The site on CpdA, a 3',5'-cyclic adenosine monophosphate phosphodiesterase from Shewanella, poses a problem of mixed chemistry. It is built mostly from loops, where leucines and aromatic rings lie among histidines, charged side chains and exposed backbone. A binder has to cover oily surface while finding partners for the polar groups it takes out of water.

Target sequence: MLKEAISYSLEEKASVRIVQVTDPHLFADPSSQLLGVNTAKSLESVLNAIKTGDFPADLMLATGDISQDYSGESYHSFVRSIAPLDLPCHYLPGNHDDPRVMSLHMQGAKIFGQRRILAGNWQIIMLDSTVRGKPGGHMSDSEIEIIKSAVADQPERHVLLVMHHNPILVKCRWLDQHCMDNGSDFIEQVAQIPQVKGLLWGHVHQELDEEHQGMHGIIHLMSTPSTCIQFKPLSSYFALDALQPGYRQLELKSDGSMITNVHRVLGDKFFPDRNARGY

Starting minibinder, 93 residues: AREMYDHLREVQGLDQMESKREVVKVLKSFFEFYYMNMGGDLEQAIEVLILAFEDLPDSEDAVRRLERALERAEEDPEAAAEEVMEVLNEALQ

Predicted structure:
């Protein structure tokens, strides 16, 4: 069944400019901490970096794990925090989100849960990789049908697929048990679709920029740092990274190419700088 | 477990925290996130907590209770986890 789309009236040849925030892990109580990090203040710092930057974003993607405690108030807090940016925000669930609670409480004039976004020469497809009761993910046959029907409806548009769970392993044994469990099969299936140009996810709390050589060309593979805590890459055991919280910019060009960069909050407000003294 | 604790201690700056209470808040968050949310290994989580409490003042009772929780973790993981949460909550009072 073809899902409802949100359309933006951009010039046909205009770039689509996106900011992605992910894994803010908010609590009902804004003083609460996750592993020593105040997640509300950390998110505020990332949003201030977006607001004071000079990237003219058209929309925001919130790629899951918005709530840490499953509370409606945590979602209200997120909506209030992003409001000053005055950007349309499209969201999807992560493993810490209850999809029913999320849909009830992620409400606002510019807050969208629709699965399809039409902007410029692109279609952005927001996927649900969650599995009830599990931290890991799975891309179901019904989600793949959503992709196929959306592509068939808009065959001229380039496609960005957006999800919470990583479809590739990150070589962290503790974290890899919670990947998208059919990730390699998923990538093989979507690589057969010539319109698919990129896969974007959260969950891993890491910056990743890789390329997959598909039969129709390169597919960009992208993950983004959390707005709060970061996971150490390539770790055999649970380990945090001392990197600052951040977000991702994407410029989707009309020819199907893209430019993307991760930006991080300056300073050491959220983790001690191991090389600094006097803090 | 030693590696996991040493890394948590270094990155989160446990030695630079203002109080035992602030350290225990991080340890509780670690147990909740690593074990309860992410399905991490209960025995490793308890071992990390033992190492951490051994570095804290006035924690001999907490260490003994965590050691007992570790001994029963394989046989009765729910009871072990419940005891761990009691130790953490009491240390925060």
């Amino acid at each position: 069944m073809l899902k409802e789309a949100i359309s933006y009236s951009l010039e046909e040849k205009a770039s689509v400019r996106i900011v992605q925030v992910t894994d803010p892990h908010l609590f009902a109580d804004p003083s609460s901490q996750l592993l020593g990090v105040n997640t509300a203040k950390s998110l505020e710092s990332v949003l201030n970096a977006i607001k004071t930057g000079d990237f003219p974003a058209d929309l925001m993607l919130a790629t899951g794990d918005i709530s840490q405690d499953y509370s409606g108030e945590s979602y209200h807090s997120f909506v209030r925090s992003i409001a000053p940016l005055d950007l349309p925000c499209h969201y999807l669930p992560g493993n810490h989100d209850d999809p029913r609670v999320m849909s009830l409480h992620m409400q606002g004039a510019k807050i969208f849960g629709q699965r399809r976004i039409l902007a410029g020469n692109w279609q952005i497809i927001m996927l649900d990789s969650t599995v009830r009761g599990k931290p890991g993910g799975h891309m179901s046959d019904s989600e793949i049908e959503i992709i196929k029907s959306a592509v068939a409806d808009q065959p001229e548009r380039h496609v960005l697929l957006v999800m919470h769970h990583n479809p590739i392993l990150v070589k962290c044994r503790w974290l890899d048990q919670h990947c998208m469990d059919n990730g390699s099969d998923f990538i093989e299936q979507v690589a057969q679709i010539p319109q698919v140009k990129g896969l974007l996810w959260g969950h891993v709390h890491q910056e990743l920029d890789e390329e997959h050589q598909g039969m129709h060309g390169i597919i960009h593979l992208m993950s983004t740092p959390s707005t709060c805590i970061q996971f150490k890459p390539l770790s055999s055991y649970f380990a945090l990274d001392a990197l600052q919280p951040g977000y991702r910019q994407l410029e989707l060009k009309s020819d199907g190419s893209m430019i993307t960069n991760v930006h991080r909050v300056l300073g050491d407000k959220f983790f001690p700088d191991r090389n600094a003294r006097g803090y | 477990a030693r590696e996991m604790y040493d890394h948590l201690r270094e990155v989160q700056g446990l030695d630079q925290m203002e109080s035992k209470r602030e350290v225990v808040k991080v340890l509780k968050s670690f147990f909740e996130f690593y074990y309860m949310n992410m399905g991490g290994d209960l025995e490793q989580a308890i071992e990390v907590l033992i190492l951490a409490f051994e570095d804290l003042p006035d924690s001999e009772d907490a260490v003994r209770r965590l050691e007992r929780a570790l001994e029963r973790a394989e046989e009765d993981p729910e009871a072990a986890a419940e005891e761990v949460m009691e130790v953490l909550n009491e240390a925060l009072q």

All structures and binding outcomes here are computational estimates, and none has been measured. Each variant is made from the best design so far, called the parent sequence, and is compared with it. Edits are always to the binder.

## Variant 1: position 38

Q: Does changing methionine 38 to phenylalanine strengthen the binder's hold on the target?

A: No, predicted binding stays roughly where it is, and the edit is not kept. In helix 2, both residues lie against target His178 and hydrogen-bond to it through their backbone. The ring also reaches target Trp174, Leu175 and Phe231, but touching more surface brings no evident advantage.

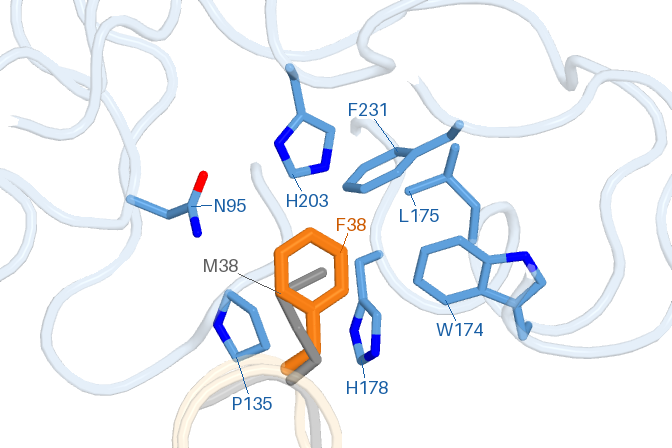
Methionine 38 to phenylalanine, with the old side chain gray, the new one orange and target residues, including Trp174, Leu175, His178 and Phe231, blue. Dashes in these pictures mark polar contacts in a single prediction; a bond that most other predictions lack is treated as absent in the text.

## Variant 2: positions 11 and 37

Q: Is binding lower or higher after changing valine 11 to phenylalanine and asparagine 37 to glutamine?

A: Higher, by prediction, and both edits enter the parent sequence. In helix 1, Val11 rests on target Leu240, whereas Phe11 also covers Asp241 and Ala242 and hydrogen-bonds through its backbone to Arg274. In helix 2, Gln37 retains asparagine's contacts with target Gln68 and His96 and adds a hydrogen bond to His25. Longer reach plausibly outweighs some packing lost elsewhere, though neither edit can be credited alone.

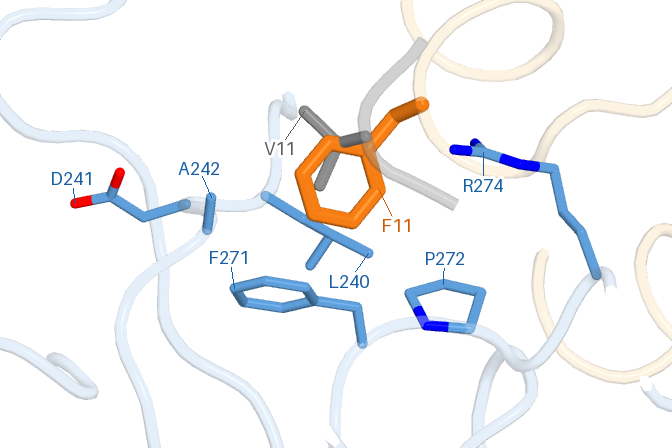
Valine 11 to phenylalanine, beside target Leu240, Asp241, Ala242 and Arg274.

## Variant 3: positions 13 and 16

Q: Is changing glycine 13 to threonine and glutamine 16 to tryptophan neutral for binding?

A: No, it is predicted to be detrimental, so the parent sequence stands. Both original loop residues only graze target Arg274. Thr13 now meets target Pro272, but Trp16 finds no lasting partner, and binder Phe33 loses target Leu35. A branched threonine may restrict a loop that glycine leaves flexible.

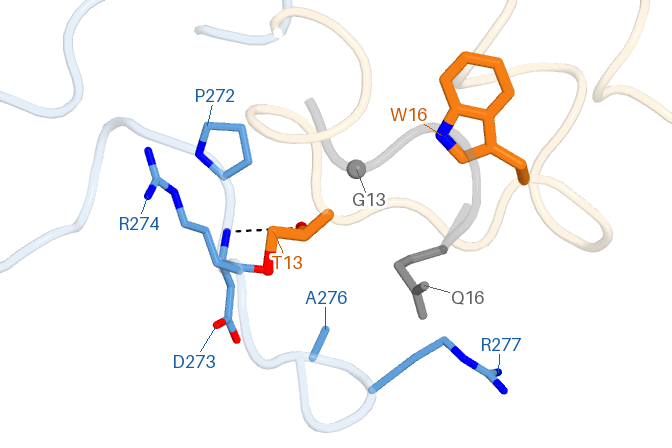
Glycine 13 to threonine and glutamine 16 to tryptophan, with target Pro272, Arg274 and Arg277.

## Variant 4: positions 4 and 22

Q: Is it worth changing methionine 4 to arginine and glutamate 22 to leucine?

A: Probably not; binding is predicted to fall sharply, and both edits are dropped. Met4 in helix 1 lies against target Tyr237 and Phe238, while Arg4 keeps only Tyr237. In helix 2, Leu22 reaches target Ala276 where glutamate has no stable contact, but binder His7 loses its packing against target Leu240. Putting a charge on the aromatic patch is a plausible cause, though it is not tested alone.

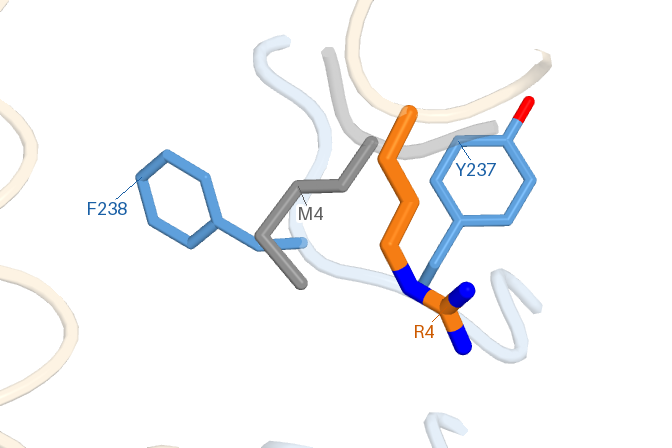
Methionine 4 to arginine, beside target Tyr237 and Phe238.

## Variant 5: positions 11 and 16

Q: Would changing phenylalanine 11 to valine and glutamine 16 to glutamate disrupt binding?

A: Yes, modelled binding is severely disrupted, and neither edit stays. Val11 holds none of the ring's contacts with target Leu240, Asp241 and Ala242, and Glu16 has no steady partner. The binder shifts, gaining some contacts while helix 1 loses others along target Tyr237, Phe238 and Ala239. This suggests that the ring helps seat the helix, although the new charge may also matter.

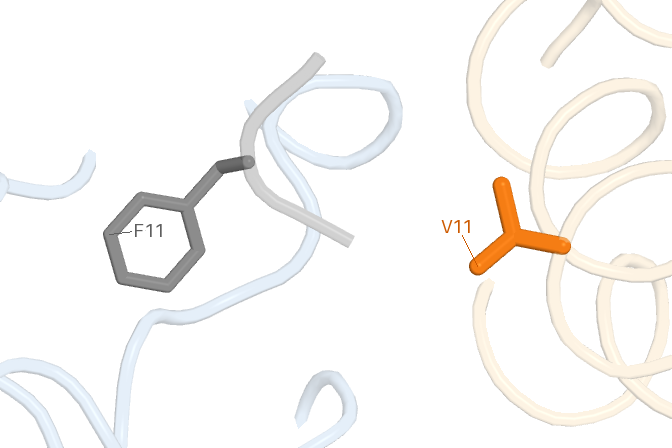
Phenylalanine 11 to valine, with the old binder laid onto the new pose and no target residue near enough to draw.

## Variant 6: positions 13 and 16

Q: Does changing glycine 13 to tryptophan and glutamine 16 to tryptophan strengthen the binder's hold?

A: No, predicted binding gets weaker, and the parent sequence is unchanged. Where the old loop residues merely brush target Arg274, Trp13 rests on it and Trp16 on target Arg277. Aromatic rings often pair well with arginine, so these contacts do not explain the loss.

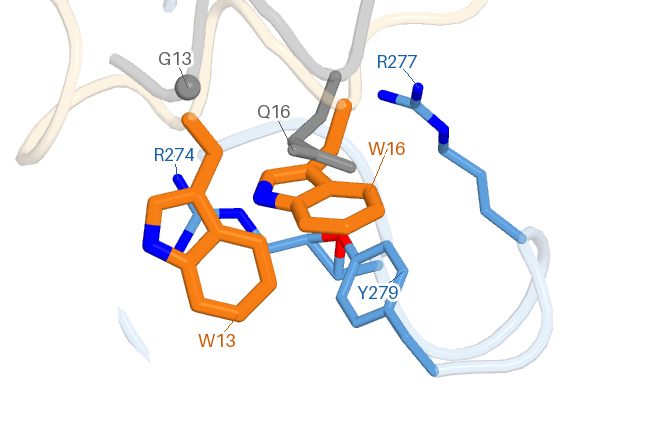
Glycine 13 to tryptophan and glutamine 16 to tryptophan, with target Arg274, Arg277 and Tyr279.

## Variant 7: positions 12 and 13

Q: Is binding lower or higher after changing glutamine 12 to asparagine and glycine 13 to tryptophan?

A: Lower, as computed, so both edits are discarded. Asn12, at the end of helix 1, preserves the hydrogen bond to the backbone of target Leu35. Trp13 gains packing against target Pro272 and Arg274, but binder Phe33 loses Leu35. The repeated losses on replacing Gly13 hint that the loop needs its flexibility, although another edit accompanies each replacement.

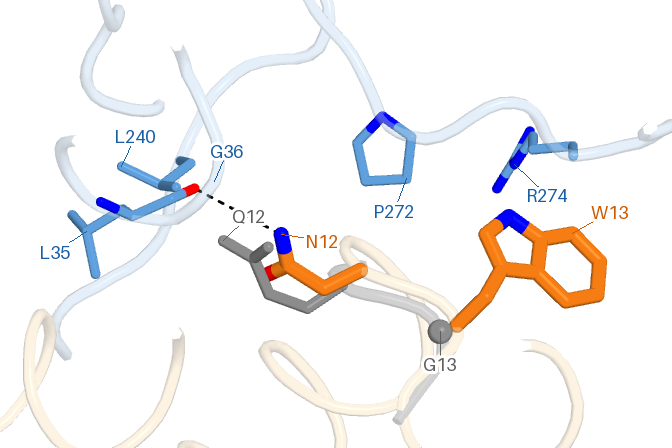
Glutamine 12 to asparagine and glycine 13 to tryptophan, near target Leu35, Pro272 and Arg274.

## Variant 8: position 33

Q: Is phenylalanine 33 to isoleucine a neutral edit as far as binding goes?

A: No, it is predicted to be harmful and is not kept. From helix 2, Phe33 fits among target Leu34, Leu35, Ile229, Phe231 and Phe238. Isoleucine loses Leu35 and Ile229, and new contacts made by nearby binder residues do not compensate. This hydrophobic cluster seems to need the ring's size and shape as well as its oiliness.

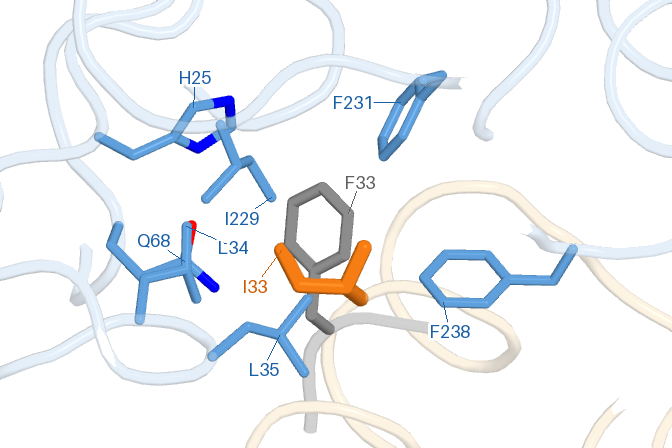
Phenylalanine 33 to isoleucine, among target Leu34, Leu35, Ile229, Phe231 and Phe238.

## Variant 9: positions 12 and 19

Q: Consider glutamine 12 to phenylalanine with serine 19 to aspartate. Is the pair worth making?

A: Probably, yes. A gain in binding is predicted, and both edits join the parent sequence. Phe12 trades glutamine's hydrogen bond to the backbone of target Leu35 for packing against Leu35 and Leu240. Binder loop position 19 has no stable target contact before or after. Bridging the leucines is therefore the likelier explanation, though the edits are not separated.

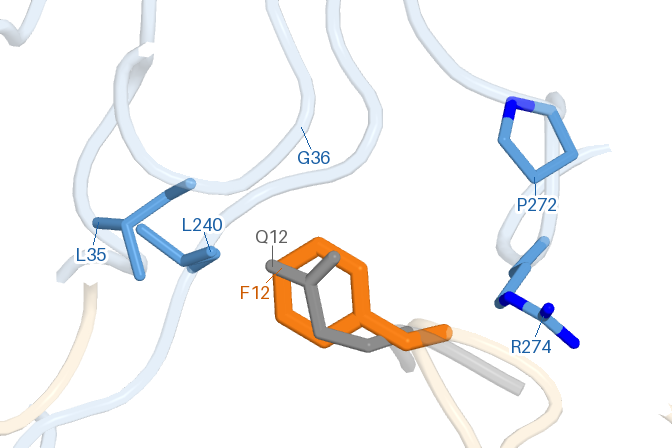
Glutamine 12 to phenylalanine, beside target Leu35 and Leu240.

## Variant 10: position 29

Q: Would changing serine 29 to methionine disrupt binding to the target?

A: Yes, binding is expected to weaken, so serine stays. Ser29 in helix 2 both touches target Leu35 and hydrogen-bonds to its backbone. Methionine keeps the touch but has no hydroxyl to make that bond, which probably accounts for the loss.

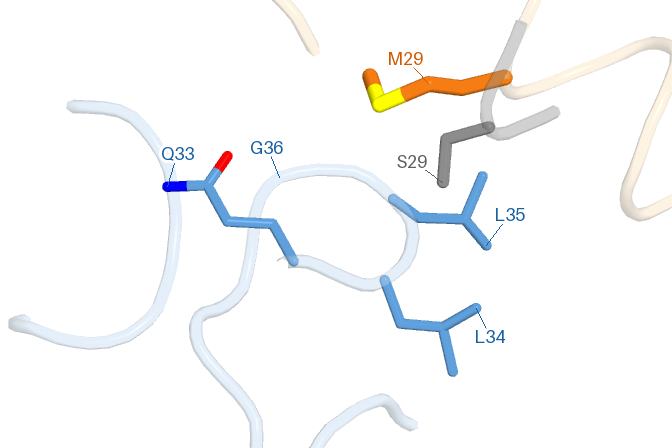
Serine 29 to methionine, beside target Gln33, Leu34, Leu35 and Gly36.

## Variant 11: positions 11 and 30

Q: Does changing phenylalanine 11 to leucine and phenylalanine 30 to arginine tighten the binder's grip?

A: No, predicted binding is far weaker, and the variant is set aside. In the parent sequence, Phe11 covers target Leu240, Asp241, Ala242 and Phe271, while Phe30 in helix 2 meets target Phe238. The variant cannot be placed reliably on the target, so its contacts are unknown. Removing both rings and adding a charge may undermine the hydrophobic face.

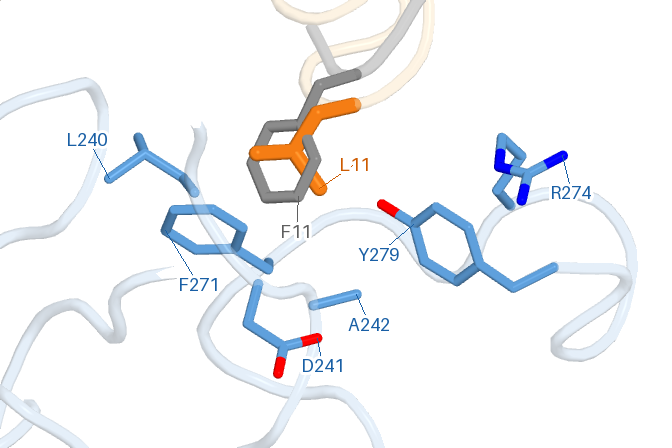
Phenylalanine 11 to leucine, with target Leu240, Asp241, Ala242 and Phe271.

## Variant 12: position 7

Q: Is binding lower or higher after changing histidine 7 to asparagine?

A: Much lower in the prediction, so histidine remains. In helix 1, both residues touch target Ala239 and hydrogen-bond to the backbone of Leu240. Asparagine, however, loses the packing against Leu240, and binder Ser29 no longer packs against target Leu35. Histidine's ring apparently supplies a fit that the hydrogen bond alone cannot.

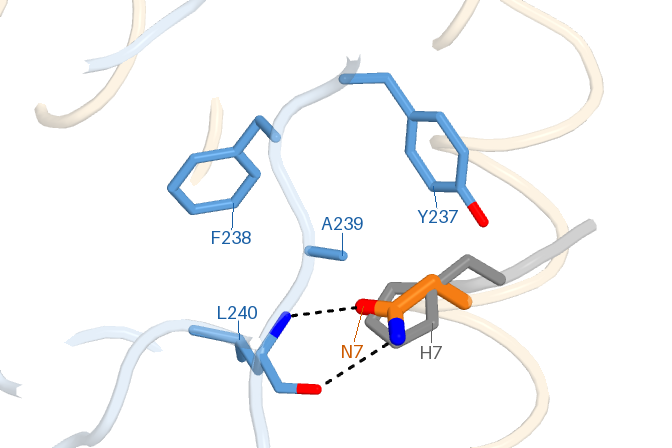
Histidine 7 to asparagine, along target Tyr237, Phe238, Ala239 and Leu240.

## Variant 13: position 33

Q: Is changing phenylalanine 33 to lysine neutral for binding?

A: No, the computed effect is detrimental, and the edit is dropped. Lysine still lies against target Leu34, Leu35 and Phe231 and adds a hydrogen bond to His25, but gives up Ile229 and Phe238. As with isoleucine, incomplete filling of the cluster is a likely cost, and burying a charge may add to it.

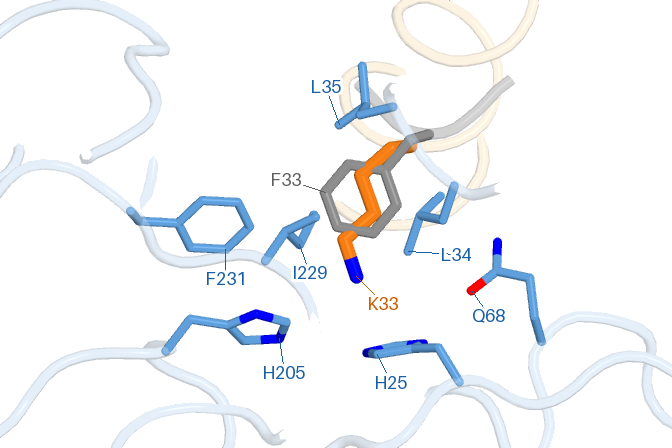
Phenylalanine 33 to lysine, among target His25, Leu34, Leu35, Ile229 and Phe231.

## Variant 14: positions 3 and 10

Q: Is it worth changing glutamate 3 to aspartate and glutamate 10 to tyrosine?

A: Probably not; a large fall in binding is predicted, and the parent sequence keeps both helix 1 glutamates. Asp3 touches target Tyr237 just as Glu3 does, and Tyr10 rests against target Arg274, which Glu10 only skims. The contacts leave the loss unexplained, though removing a negative charge near that arginine could contribute.

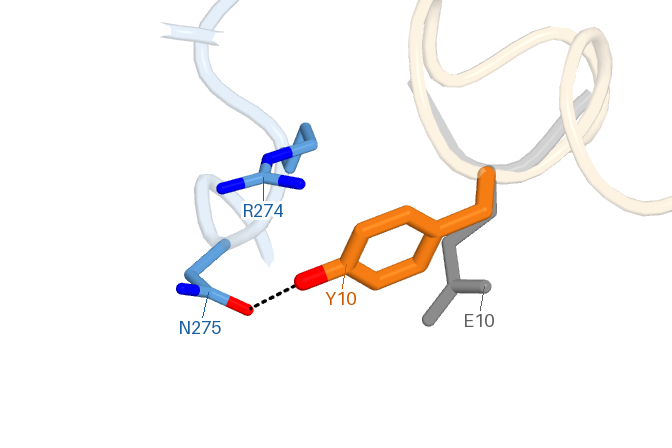
Glutamate 10 to tyrosine, beside target Arg274 and Asn275.

## Variant 15: positions 11 and 37

Q: Would changing phenylalanine 11 to methionine and glutamine 37 to isoleucine disrupt binding?

A: Yes, modelled binding declines, and neither edit is carried forward. Met11 keeps target Phe271 but loses Leu240, Asp241 and Ala242. Ile37 sits against target Gln68 and His96, yet its nonpolar side chain cannot make glutamine's hydrogen bond to Gln68. Either loss, or both, could be responsible.

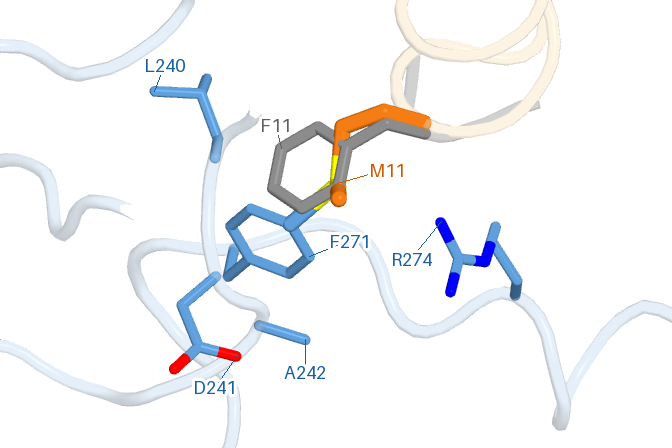
Phenylalanine 11 to methionine, with target Leu240, Asp241, Ala242 and Phe271.

## Variant 16: position 37

Q: Does changing glutamine 37 to serine strengthen the binder's hold on the target?

A: Yes, it strengthens predicted binding and enters the parent sequence. Both residues hydrogen-bond to target Gln68 and lie against His96, so the contacts alone do not explain the gain. Serine may do the same job with less crowding and less side-chain motion to give up on binding.

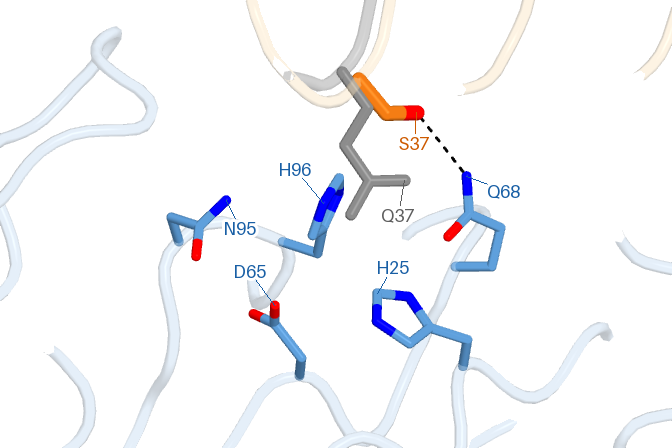
Glutamine 37 to serine, near target His25, Gln68, Asn95 and His96.

## Variant 17: positions 7 and 39

Q: Is binding lower or higher after changing histidine 7 to asparagine and glycine 39 to asparagine?

A: Far lower, by prediction, and neither edit is kept. Asn7 again loses packing against target Leu240, as binder Ser29 does against target Leu35. In the loop after helix 2, Asn39 touches target Pro135 but lacks glycine's backbone hydrogen bond to His178. The position 7 edit is very costly alone in variant 12, so the share owed to Asn39 is unclear.

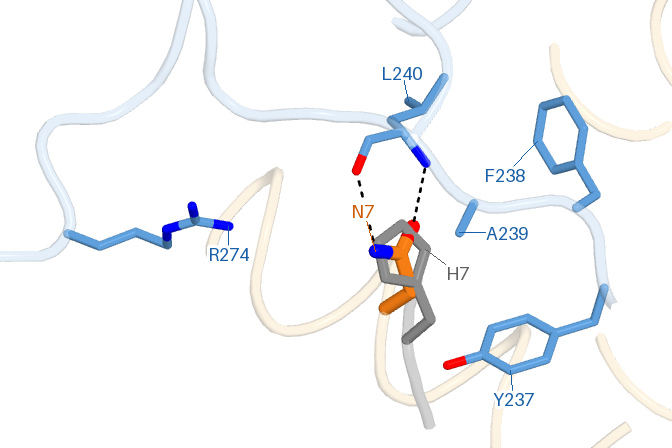
Histidine 7 to asparagine, with target Tyr237, Ala239, Leu240 and Arg274.

## What the target asks of a binder

The best design overall is variant 16, predicted to bind far better than the start. It carries valine 11 to phenylalanine, glutamine 12 to phenylalanine, serine 19 to aspartate and, by way of glutamine, asparagine 37 to serine.

Final sequence: AREMYDHLREFFGLDQMEDKREVVKVLKSFFEFYYMSMGGDLEQAIEVLILAFEDLPDSEDAVRRLERALERAEEDPEAAAEEVMEVLNEALQ

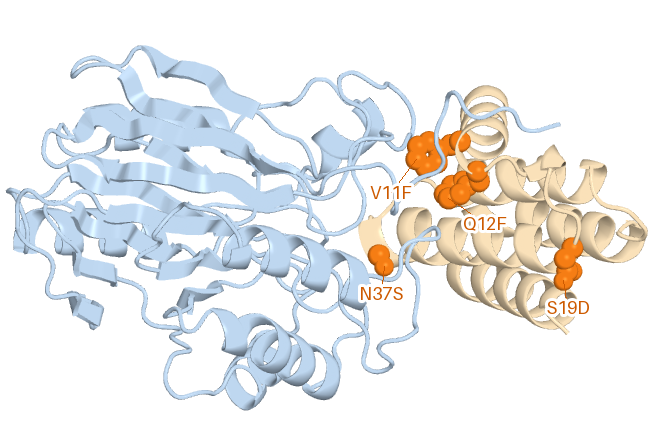
The whole final complex, with the target pale blue, the binder pale orange and the side chains that differ from the start as orange spheres.

On helix 1, the predictions favor rings around target Leu240. Binder His7 combines packing with a hydrogen bond to the target backbone, Phe11 extends to target Phe271, and Phe12 bridges to target Leu35. Uncharged Met4 appears to suit target Tyr237 and Phe238. Of these binder positions, only His7 is tested by a single edit.

On helix 2, they favor Phe33 filling the target's hydrophobic cluster, with binder Phe30 and Tyr34 against target Phe238. Small hydroxyl side chains suit the polar partners on either side: Ser29 for the backbone of target Leu35, and Ser37 for target Gln68. The backbone of binder Met38 and Gly39 engages target His178.

The predictions argue against giving up the rings at binder positions 7, 11 and 33, placing positive charges on the hydrophobic face, or trading the hydrogen bonds at 29 and 37 for nonpolar bulk. More tentatively, they favor keeping binder Glu3, Glu10 and Gly13 and avoiding tryptophan in the loop after helix 1, even where it adds contacts.